The target is a glutaredoxin from Georgenia, or possibly one domain of it.

Target sequence: MTTRITIVTTPVCHFQEEVRQTLDALARDYPLEVREVALDSREGHALVNAHRPAMMPLVLVDDVYLSEGPLARRSLEGLLLARHEAVPAGR

Starting minibinder sequence: SRALRRLLEEVKDPDLREYILDVAREISGVKKSEVDVNDSEDVFEYVKRAQKRYERKYGSERVERMLRNNRIYFPITEALVEYLKEVLRRQQ

Backbone model:
């Protein structure tokens, strides 16, 4: 099944491009559906109020908090491998 | 530190200004052995720890209220991350 990634973004870009690049790289190897939610939106405000990140971007995996600010590739890849969705393992 | 200076010029609340300055002072004393400037998570985690240390001084609830009103919380963290990187690079 496809893993749904939500990334909440702002115009401020300190870690944001690095996170996008990590998600793009993982999408080549795993079935990911990535959607971006602007902070300045109804859903963006709700997500930030619920999770209270100190820094953007906020990243959720299937609606569960994963990270704020920088995203370690290892953290997300570990979740994806546990779900048996990895392509590099030949499955 | 240009972002930090600009931020401090726009922040009018004296307690928020002192909070930011306290965190910046702690960052100014960082040793390069404590943080890898090329590791974004390490940099971010250091700033988060420094911010948390000074929340008690001003009351965690008070700090959270100031931050909740704010279009300013993310700029504060961004400015402090930039400052930490500058301090670490000067030690190169």
């Amino acid at each position: 099944m496809t893993t749904r990634i939500t990334i909440v973004t702002t115009p401020v870009c300190h870690f944001q491009e690095e996170v996008r690049q990590t998600l793009d790289a993982l999408a080549r190897d795993y079935p990911l559906e990535v959607r971006e939610v602007a902070l300045d939106s109804r859903e963006g405000h709700a997500l930030v109020n619920a999770h209270r990140p100190a820094m953007m971007p906020l990243v959720l995996v299937d609606d569960v908090y994963l990270s704020e600010g920088p995203l370690a590739r290892r953290s997300l890849e570990g979740l994806l491998l546990a779900r048996h969705e990895a392509v590099p393992a030949g499955r | 530190s240009r972002a930090l200076r600009r931020l401090l010029e726009e922040v009018k609340d004296p307690d928020l200004r002192e909070y930011i300055l306290d965190v910046a002072r702690e960052i100014s004393g960082v040793k390069k052995s404590e943080v890898d400037v090329n590791d974004s998570e390490d940099v971010f985690e250091y700033v988060k720890r420094a911010q948390k240390r000074y929340e008690r001084k001003y009351g965690s609830e008070r700090v959270e209220r100031m931050l909740r009103n704010n279009r300013i919380y993310f700029p504060i963290t961004e400015a402090l991350v930039e400052y930490l990187k500058e301090v670490l690079r000067r030690q190169q």

Nothing here is measured in a lab: every structure is a prediction, and each outcome is judged from the computed interface.

## Trial 1: positions 73 and 75

The binder swaps Y73->K/P75->E, both in helix 5, are predicted to be highly advantageous. The starting design has no reliable placement on the target, whereas this one docks. K73 hydrogen-bonds to the backbone of target R52 and P53, despite the nearby positive charge of R52. E75 makes no lasting contact, but removing a proline may steady the helix. Either swap could be responsible, and both enter the running best.

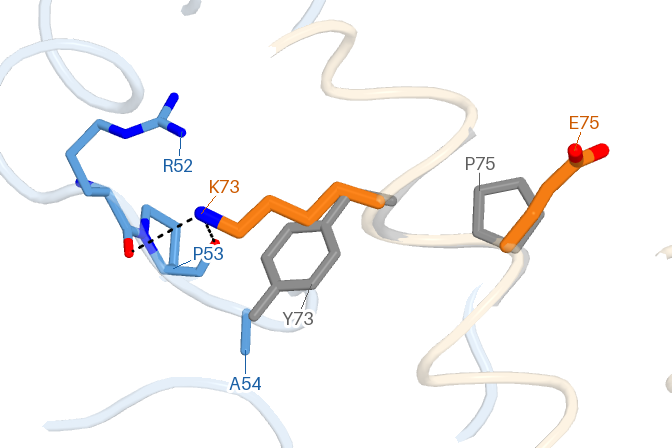
Y73->K/P75->E near target R52, P53 and A54, with old side chains in gray, new ones in orange and target residues in blue. Each close-up shows one of several predicted models, with close polar atoms joined by dashes; the description keeps to bonds found in a majority of the models.

## Trial 2: positions 44, 73 and 85

F44->W/K73->G/K85->Q is predicted to be severely damaging. In binder helix 3, W44 keeps the phenylalanine's contacts with target F15, M55, E68 and P70 and adds a hydrogen bond to the E68 backbone. Q85 still bonds to target H14. The visible loss is at G73, which gives up the lysine's backbone bonds and only grazes target A54; glycine may also loosen the helix. The running best stands.

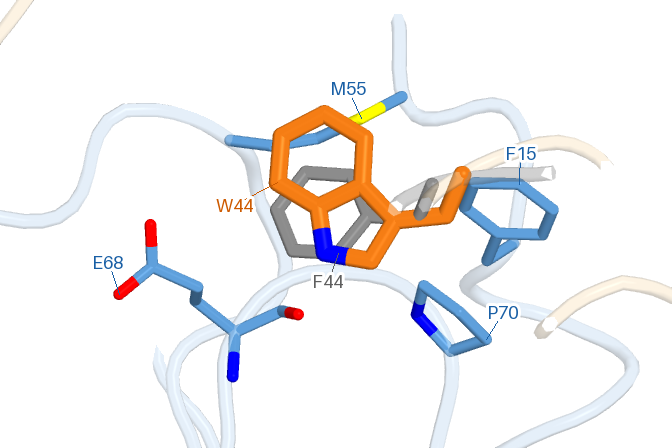
F44->W with target F15, M55, E68 and P70.

## Trial 3: positions 41 and 64

Shortening two binder glutamates, E41->D/E64->N, is predicted to be damaging. E41, in helix 3, lies against target P70 and A72, bonds to the A72 backbone and forms a salt bridge with target R74. Aspartate keeps the charge but scarcely reaches these residues. In helix 4, neutral N64 loses the salt bridge to target R52. Both losses plausibly matter, and neither swap is kept.

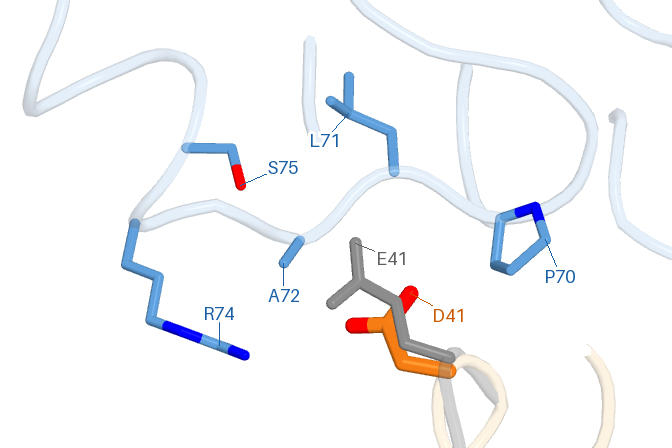
E41->D with target P70, A72 and R74.

## Trial 4: positions 40 and 82

The prediction for S40->A/E82->Q is a damaging one, so the pair is dropped. Binder S40, in helix 3, touches target F15 and P70 and hydrogen-bonds to target E18. Alanine has no hydroxyl and keeps only P70. Position 82 has no persistent contact either way. Binder F44 and F74 also shed some nonpolar contacts, which new polar bonds elsewhere apparently fail to offset.

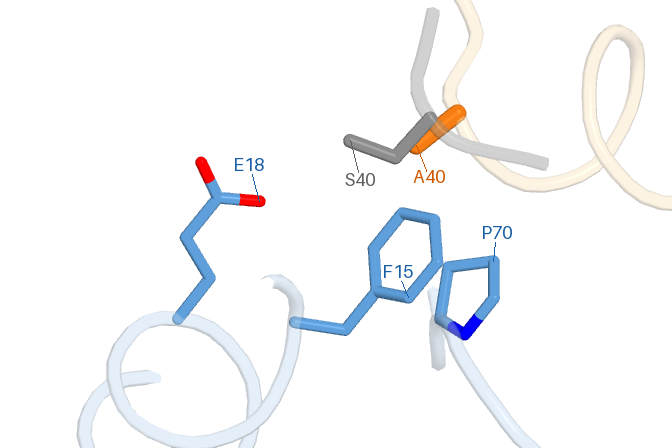
S40->A with target F15, E18 and P70.

## Trial 5: positions 37 and 81

V37->P/V81->F is predicted to be damaging. Binder position 37 is in a loop and stays clear of the target, though proline could constrain that loop. In helix 5, F81 retains the valine's contacts with target F15 and M55 but loses H14. The bond from binder S40 to target E18 also goes, hinting that the larger side chain shifts the fit in this setting. The running best is unchanged.

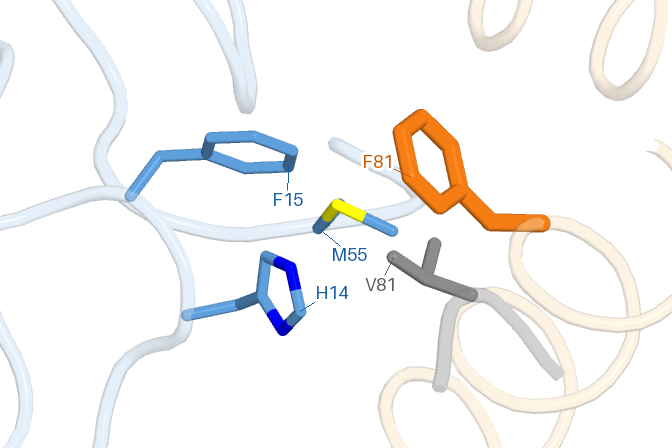
V81->F with target H14, F15 and M55.

## Trial 6: positions 40, 48 and 64

With S40->R/K48->Y/E64->D, the predicted effect is severely damaging. The binder no longer docks reliably, so its new contacts cannot be read. Arginine may be too large for the serine's place beside target F15 and P70, and aspartate may fall short of target R52. Binder K48, in helix 3, only brushes target E68 before the swap. All three are discarded.

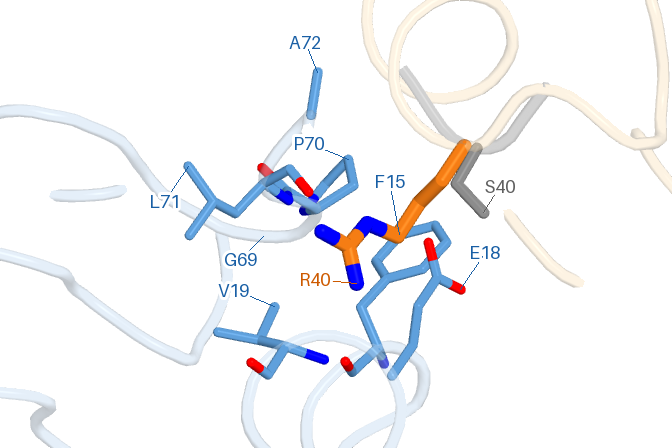
S40->R near target F15, E18 and P70, with the variant laid onto the earlier design's pose.

## Trial 7: positions 73 and 74

K73->I/F74->W is predicted to be very damaging and is set aside. Binder F74, in helix 5, nestles among target L39, P53, A54, M55 and M56, a nonpolar patch suited to a phenyl ring. Tryptophan keeps most of this and bonds to the P53 backbone. I73 touches target A54, but its side chain cannot donate the lysine's hydrogen bonds. Binder E64 also loses target R52, so weakened anchoring along this loop is a plausible cause.

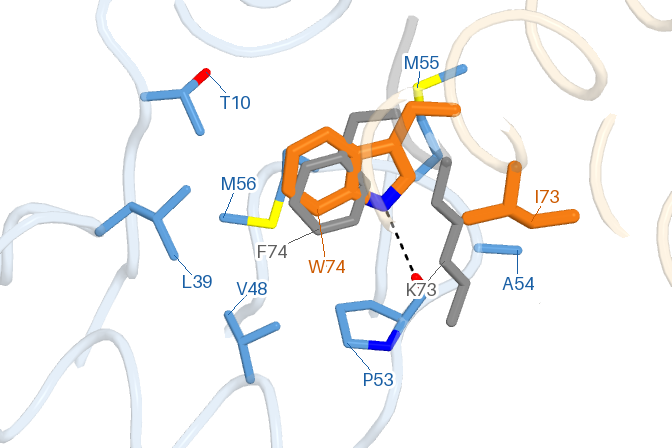
K73->I/F74->W with target L39, P53, A54, M55 and M56.

## Trial 8: positions 44, 74, 82 and 85

Severe damage is predicted for F44->L/F74->S/E82->R/K85->D, and nothing carries forward. No dependable docked arrangement remains. Both binder rings that rest on target M55 are replaced, one by a smaller hydrocarbon and one by a small polar group, which probably strips away much of the buried surface. The charge reversals in helix 5 may contribute too, since binder K85 had bonded to target H14.

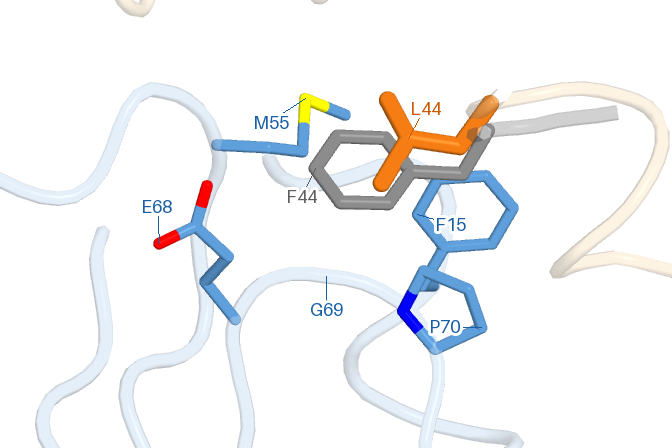
F44->L with target F15, M55, E68 and P70.

## Trial 9: positions 41, 70, 75 and 78

E41->Q/N70->P/E75->F/E78->S is predicted to be strongly damaging. Binder Q41 stays against target P70 and A72 but loses the R74 salt bridge. The proline at binder position 70 trades a hydrogen bond to target R52 for contact with target V48, and may disturb helix 5. S78 bonds to target H14 but lacks the glutamate's reach across C13 and M55, while F75 finds no partner. The blame cannot be divided, and the running best holds.

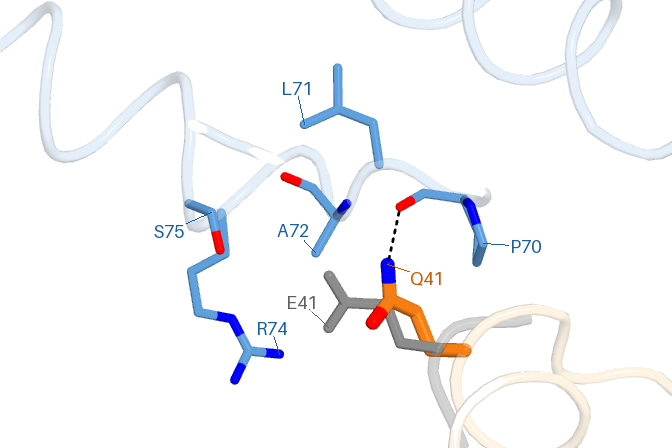
E41->Q with target P70, A72 and R74.

## Trial 10: positions 41, 78 and 85

Three charge reversals, E41->R/E78->R/K85->E, are predicted to be damaging. Binder R41 bonds to the backbone of target E68 and P70 but cannot pair with the positive target R74. R78 keeps target M55 while losing C13 and H14, and E85 still bonds to H14. The losses at 41 and 78 seem the likelier causes. None of these swaps is retained.

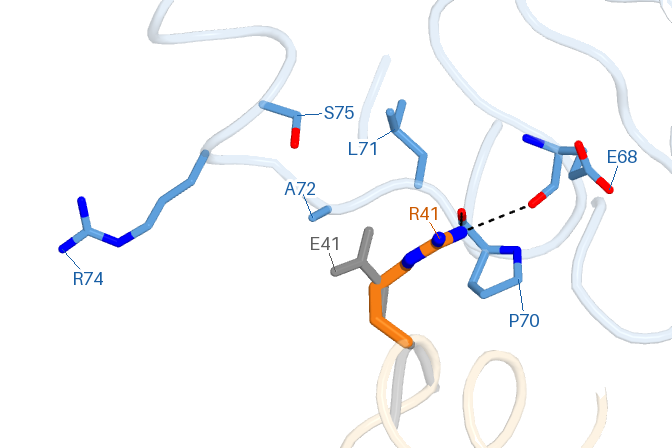
E41->R with target E68, P70, A72 and R74.

## Trial 11: positions 41, 44, 78 and 81

E41->Q/F44->Y/E78->F/V81->F is predicted to be advantageous and becomes the running best. Binder Q41 lies against target L71 and A72, bonding to the A72 backbone and to target S75. Y44 loses target F15, but its hydroxyl can now bond to target E68. F78 covers target H14, F15 and M55, a largely nonpolar surface that should suit a ring better than a carboxylate, and F81 touches only F15.

Binder D39 and K48 gain salt bridges to target R74 and E68 respectively, while binder S40 loses target F15 and E18. Q41 and F81 each appeared in a losing combination earlier, a reminder that a group's outcome is no verdict on each member.

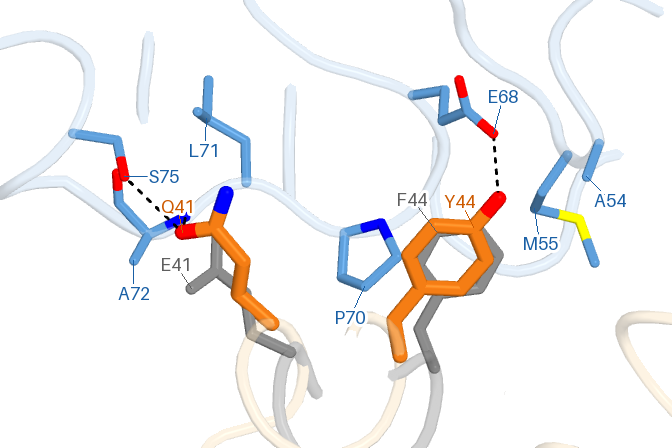
E41->Q/F44->Y with target M55, E68, P70, L71, A72 and S75.

## Trial 12: positions 73 and 78

K73->W/F78->H is predicted to be heavily damaging. Binder W73 loses the bond to the target P53 backbone and hardly meets A54. The smaller, more polar H78 bonds to target H14 but leaves F15 and M55. A new hydrogen bond seems poor compensation for these losses, and the running best stays.

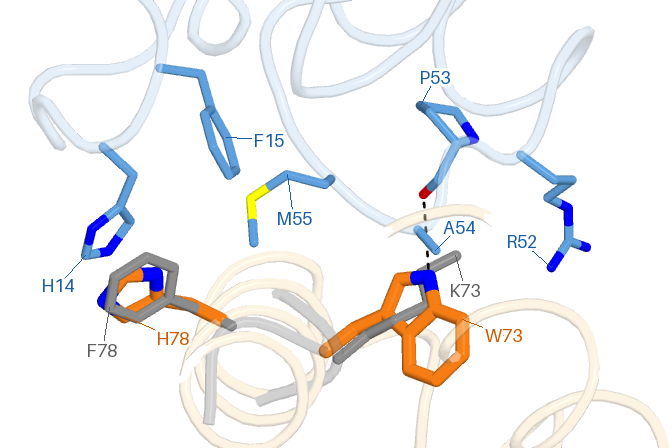
K73->W/F78->H with target H14, F15, P53, A54 and M55.

## Trial 13: positions 39 and 74

The pair D39->P/F74->Y is predicted to be damaging and goes no further. In the binder loop before helix 3, P39 touches target A72 and R74 without the aspartate's salt bridge, though binder D42 takes over that pairing. Y74 meets the same target A54, M55 and M56 as phenylalanine. The contacts give no clear explanation; a stiffened loop or a hydroxyl in nonpolar surroundings could be the cost.

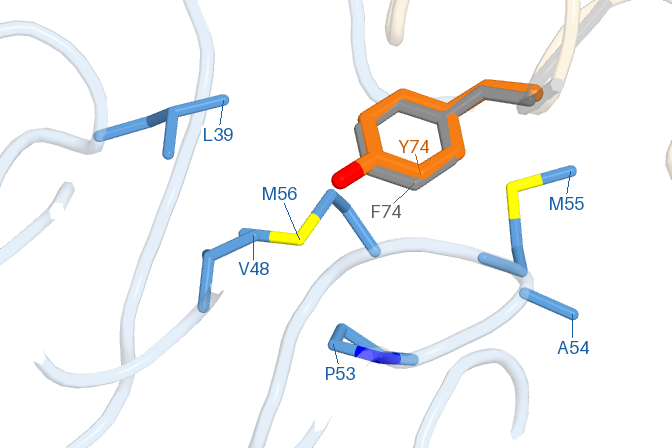
F74->Y with target A54, M55 and M56.

## Trial 14: positions 28, 38, 44 and 78

S28->A/N38->D/Y44->F/F78->Y is predicted to be tolerated, with essentially no change, so the running best is not replaced. Binder positions 28 and 38 lie off the interface. F44 loses the hydrogen bond to target E68 but still rests against M55, E68 and P70, and Y78 preserves the contacts with target H14, F15 and M55. At both positions, the ring appears to matter more than the hydroxyl.

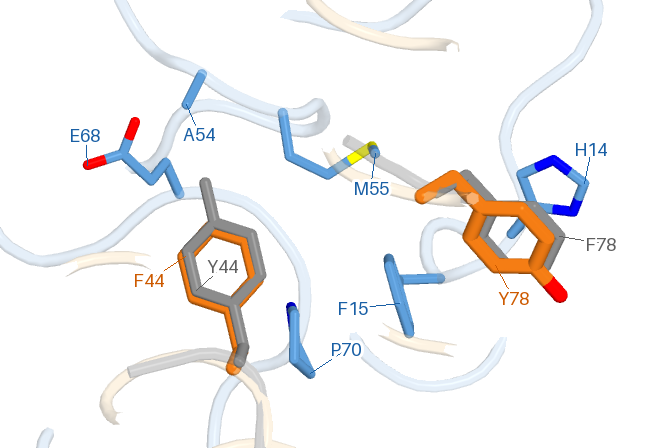
Y44->F/F78->Y with target H14, F15, M55, E68 and P70.

## Trial 15: positions 48 and 74

For K48->H/F74->M, the prediction is severely damaging. Histidine, shorter and mostly uncharged, loses binder K48's salt bridge to target E68. M74 keeps target M55 and M56 but leaves A54, and binder K73 and T77 lose their bonds to the backbone of target P53 and A54. The rigid phenyl ring may help hold its neighbors in place. Both swaps are rejected.

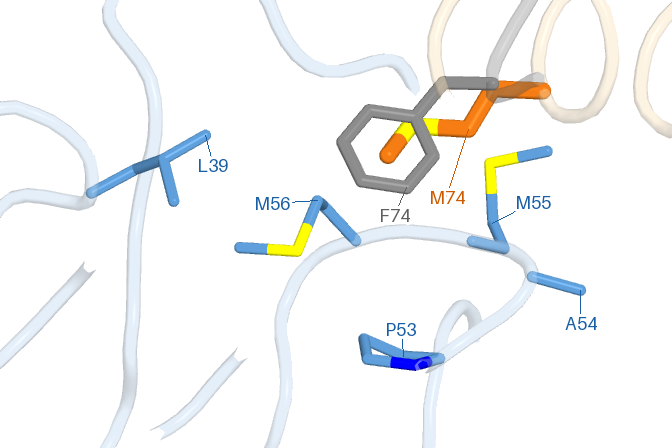
F74->M with target A54, M55 and M56.

## Trial 16: positions 40, 41 and 78

S40->I/Q41->H/F78->M is predicted to be very damaging, leaving the running best as it is. Binder I40 adds contact with target F15 and E18, and M78 touches the same residues as the ring it replaces. H41 bonds to the target L71 backbone in place of the A72 backbone and S75, while binder D39 loses target R74. Added bulk may unsettle the polar bonds at this end of helix 3.

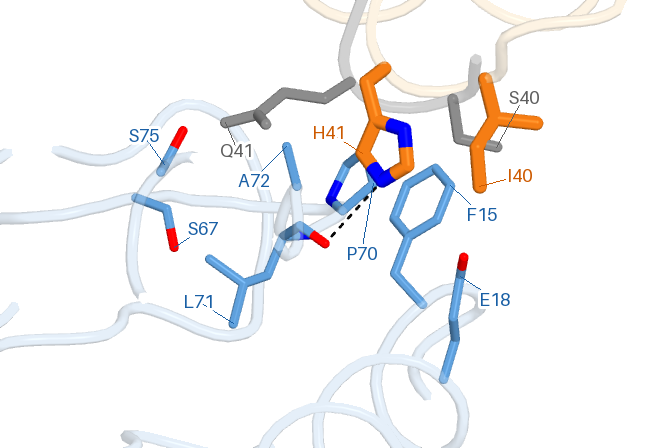
S40->I/Q41->H with target F15, E18, P70, L71, A72 and S75.

## Trial 17: positions 22, 39 and 68

An advantageous effect is predicted for D22->E/D39->Q/R68->S, and all three join the running best. Binder Q39 replaces the salt bridge to target R74 with a hydrogen bond. Binder positions 22 and 68, in helices 2 and 4, have no lasting target contact before or after. The contacts do not explain the gain, which might come from glutamine's longer reach or from changes within the binder.

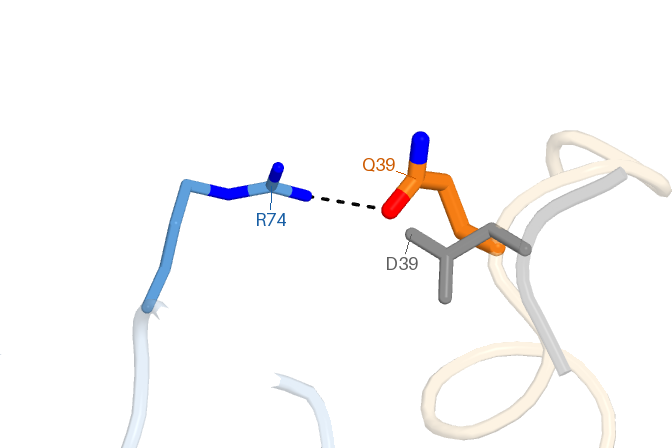
D39->Q with target R74.

## Trial 18: positions 41, 73, 78 and 81

Q41->L/K73->L/F78->Y/F81->H is predicted to be severely damaging and is not adopted. Binder L41 and L73 still touch target A72 and A54 respectively, but lose their predecessors' hydrogen bonds. Y78 now reaches only target H14, H81 stays against target F15, and binder E64 loses target R52. Since Y78 was tolerated in trial 14, the leucines are likelier suspects, although H81 cannot be cleared.

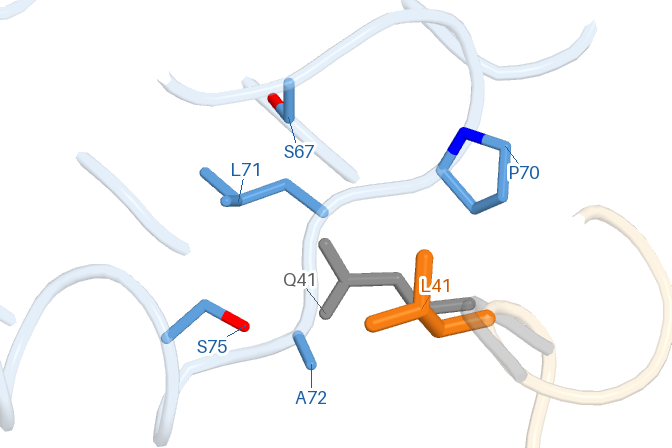
Q41->L with target L71, A72 and S75.

## The overall best design

The design from trial 17 is the overall best, with a confidently modelled interface that is predicted to be a large improvement on the start. It carries D22->E/D39->Q/E41->Q/F44->Y/R68->S/Y73->K/P75->E/E78->F/V81->F.

Final sequence: SRALRRLLEEVKDPDLREYILEVAREISGVKKSEVDVNQSQDVYEYVKRAQKRYERKYGSERVERMLSNNRIKFEITFALFEYLKEVLRRQQ

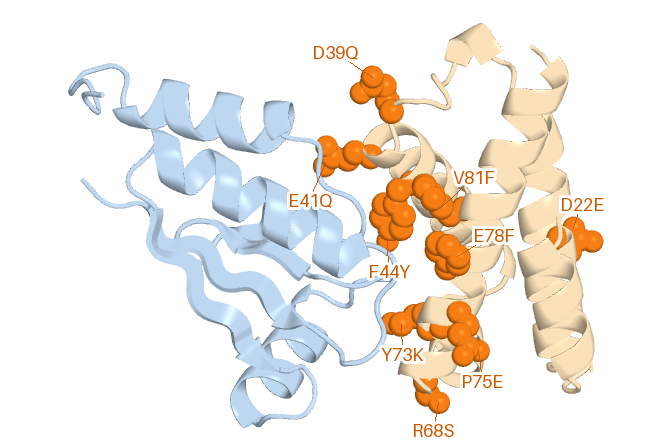
The whole final complex, with the target in pale blue, the binder in pale orange and side chains that differ from the start as orange spheres.

## What this target wants

No swap was tested alone, so these preferences are inferences from combinations. The predictions favor an aromatic core, supplied by binder helices 3 and 5, around target M55. It takes phenylalanine at binder 74 against target A54, M55 and M56, phenylalanine or tyrosine at 44 against target M55, E68 and P70, and either ring at 78 over target H14, F15 and M55. Binder F81 adds contact with target F15, though its own benefit is uncertain.

Around that core, the predictions favor polar side chains of the right reach. Binder K73 and T77 bond to the backbone of target P53 and A54, and binder Q41 to the backbone of target A72 and to S75. Binder K48 pairs with target E68, binder E64 with target R52, and binder Q39 with target R74. A small serine suits binder position 40, beside target P70.

The predictions argue against replacing binder K73 or F74, since every variant that does so fares worse. They also disfavor bulk at 40, aspartate, arginine, histidine or leucine at 41, serine, arginine or histidine at 78, shorter side chains at 64, the loss of lysine at 48, and proline in helix 5 or the loop before helix 3.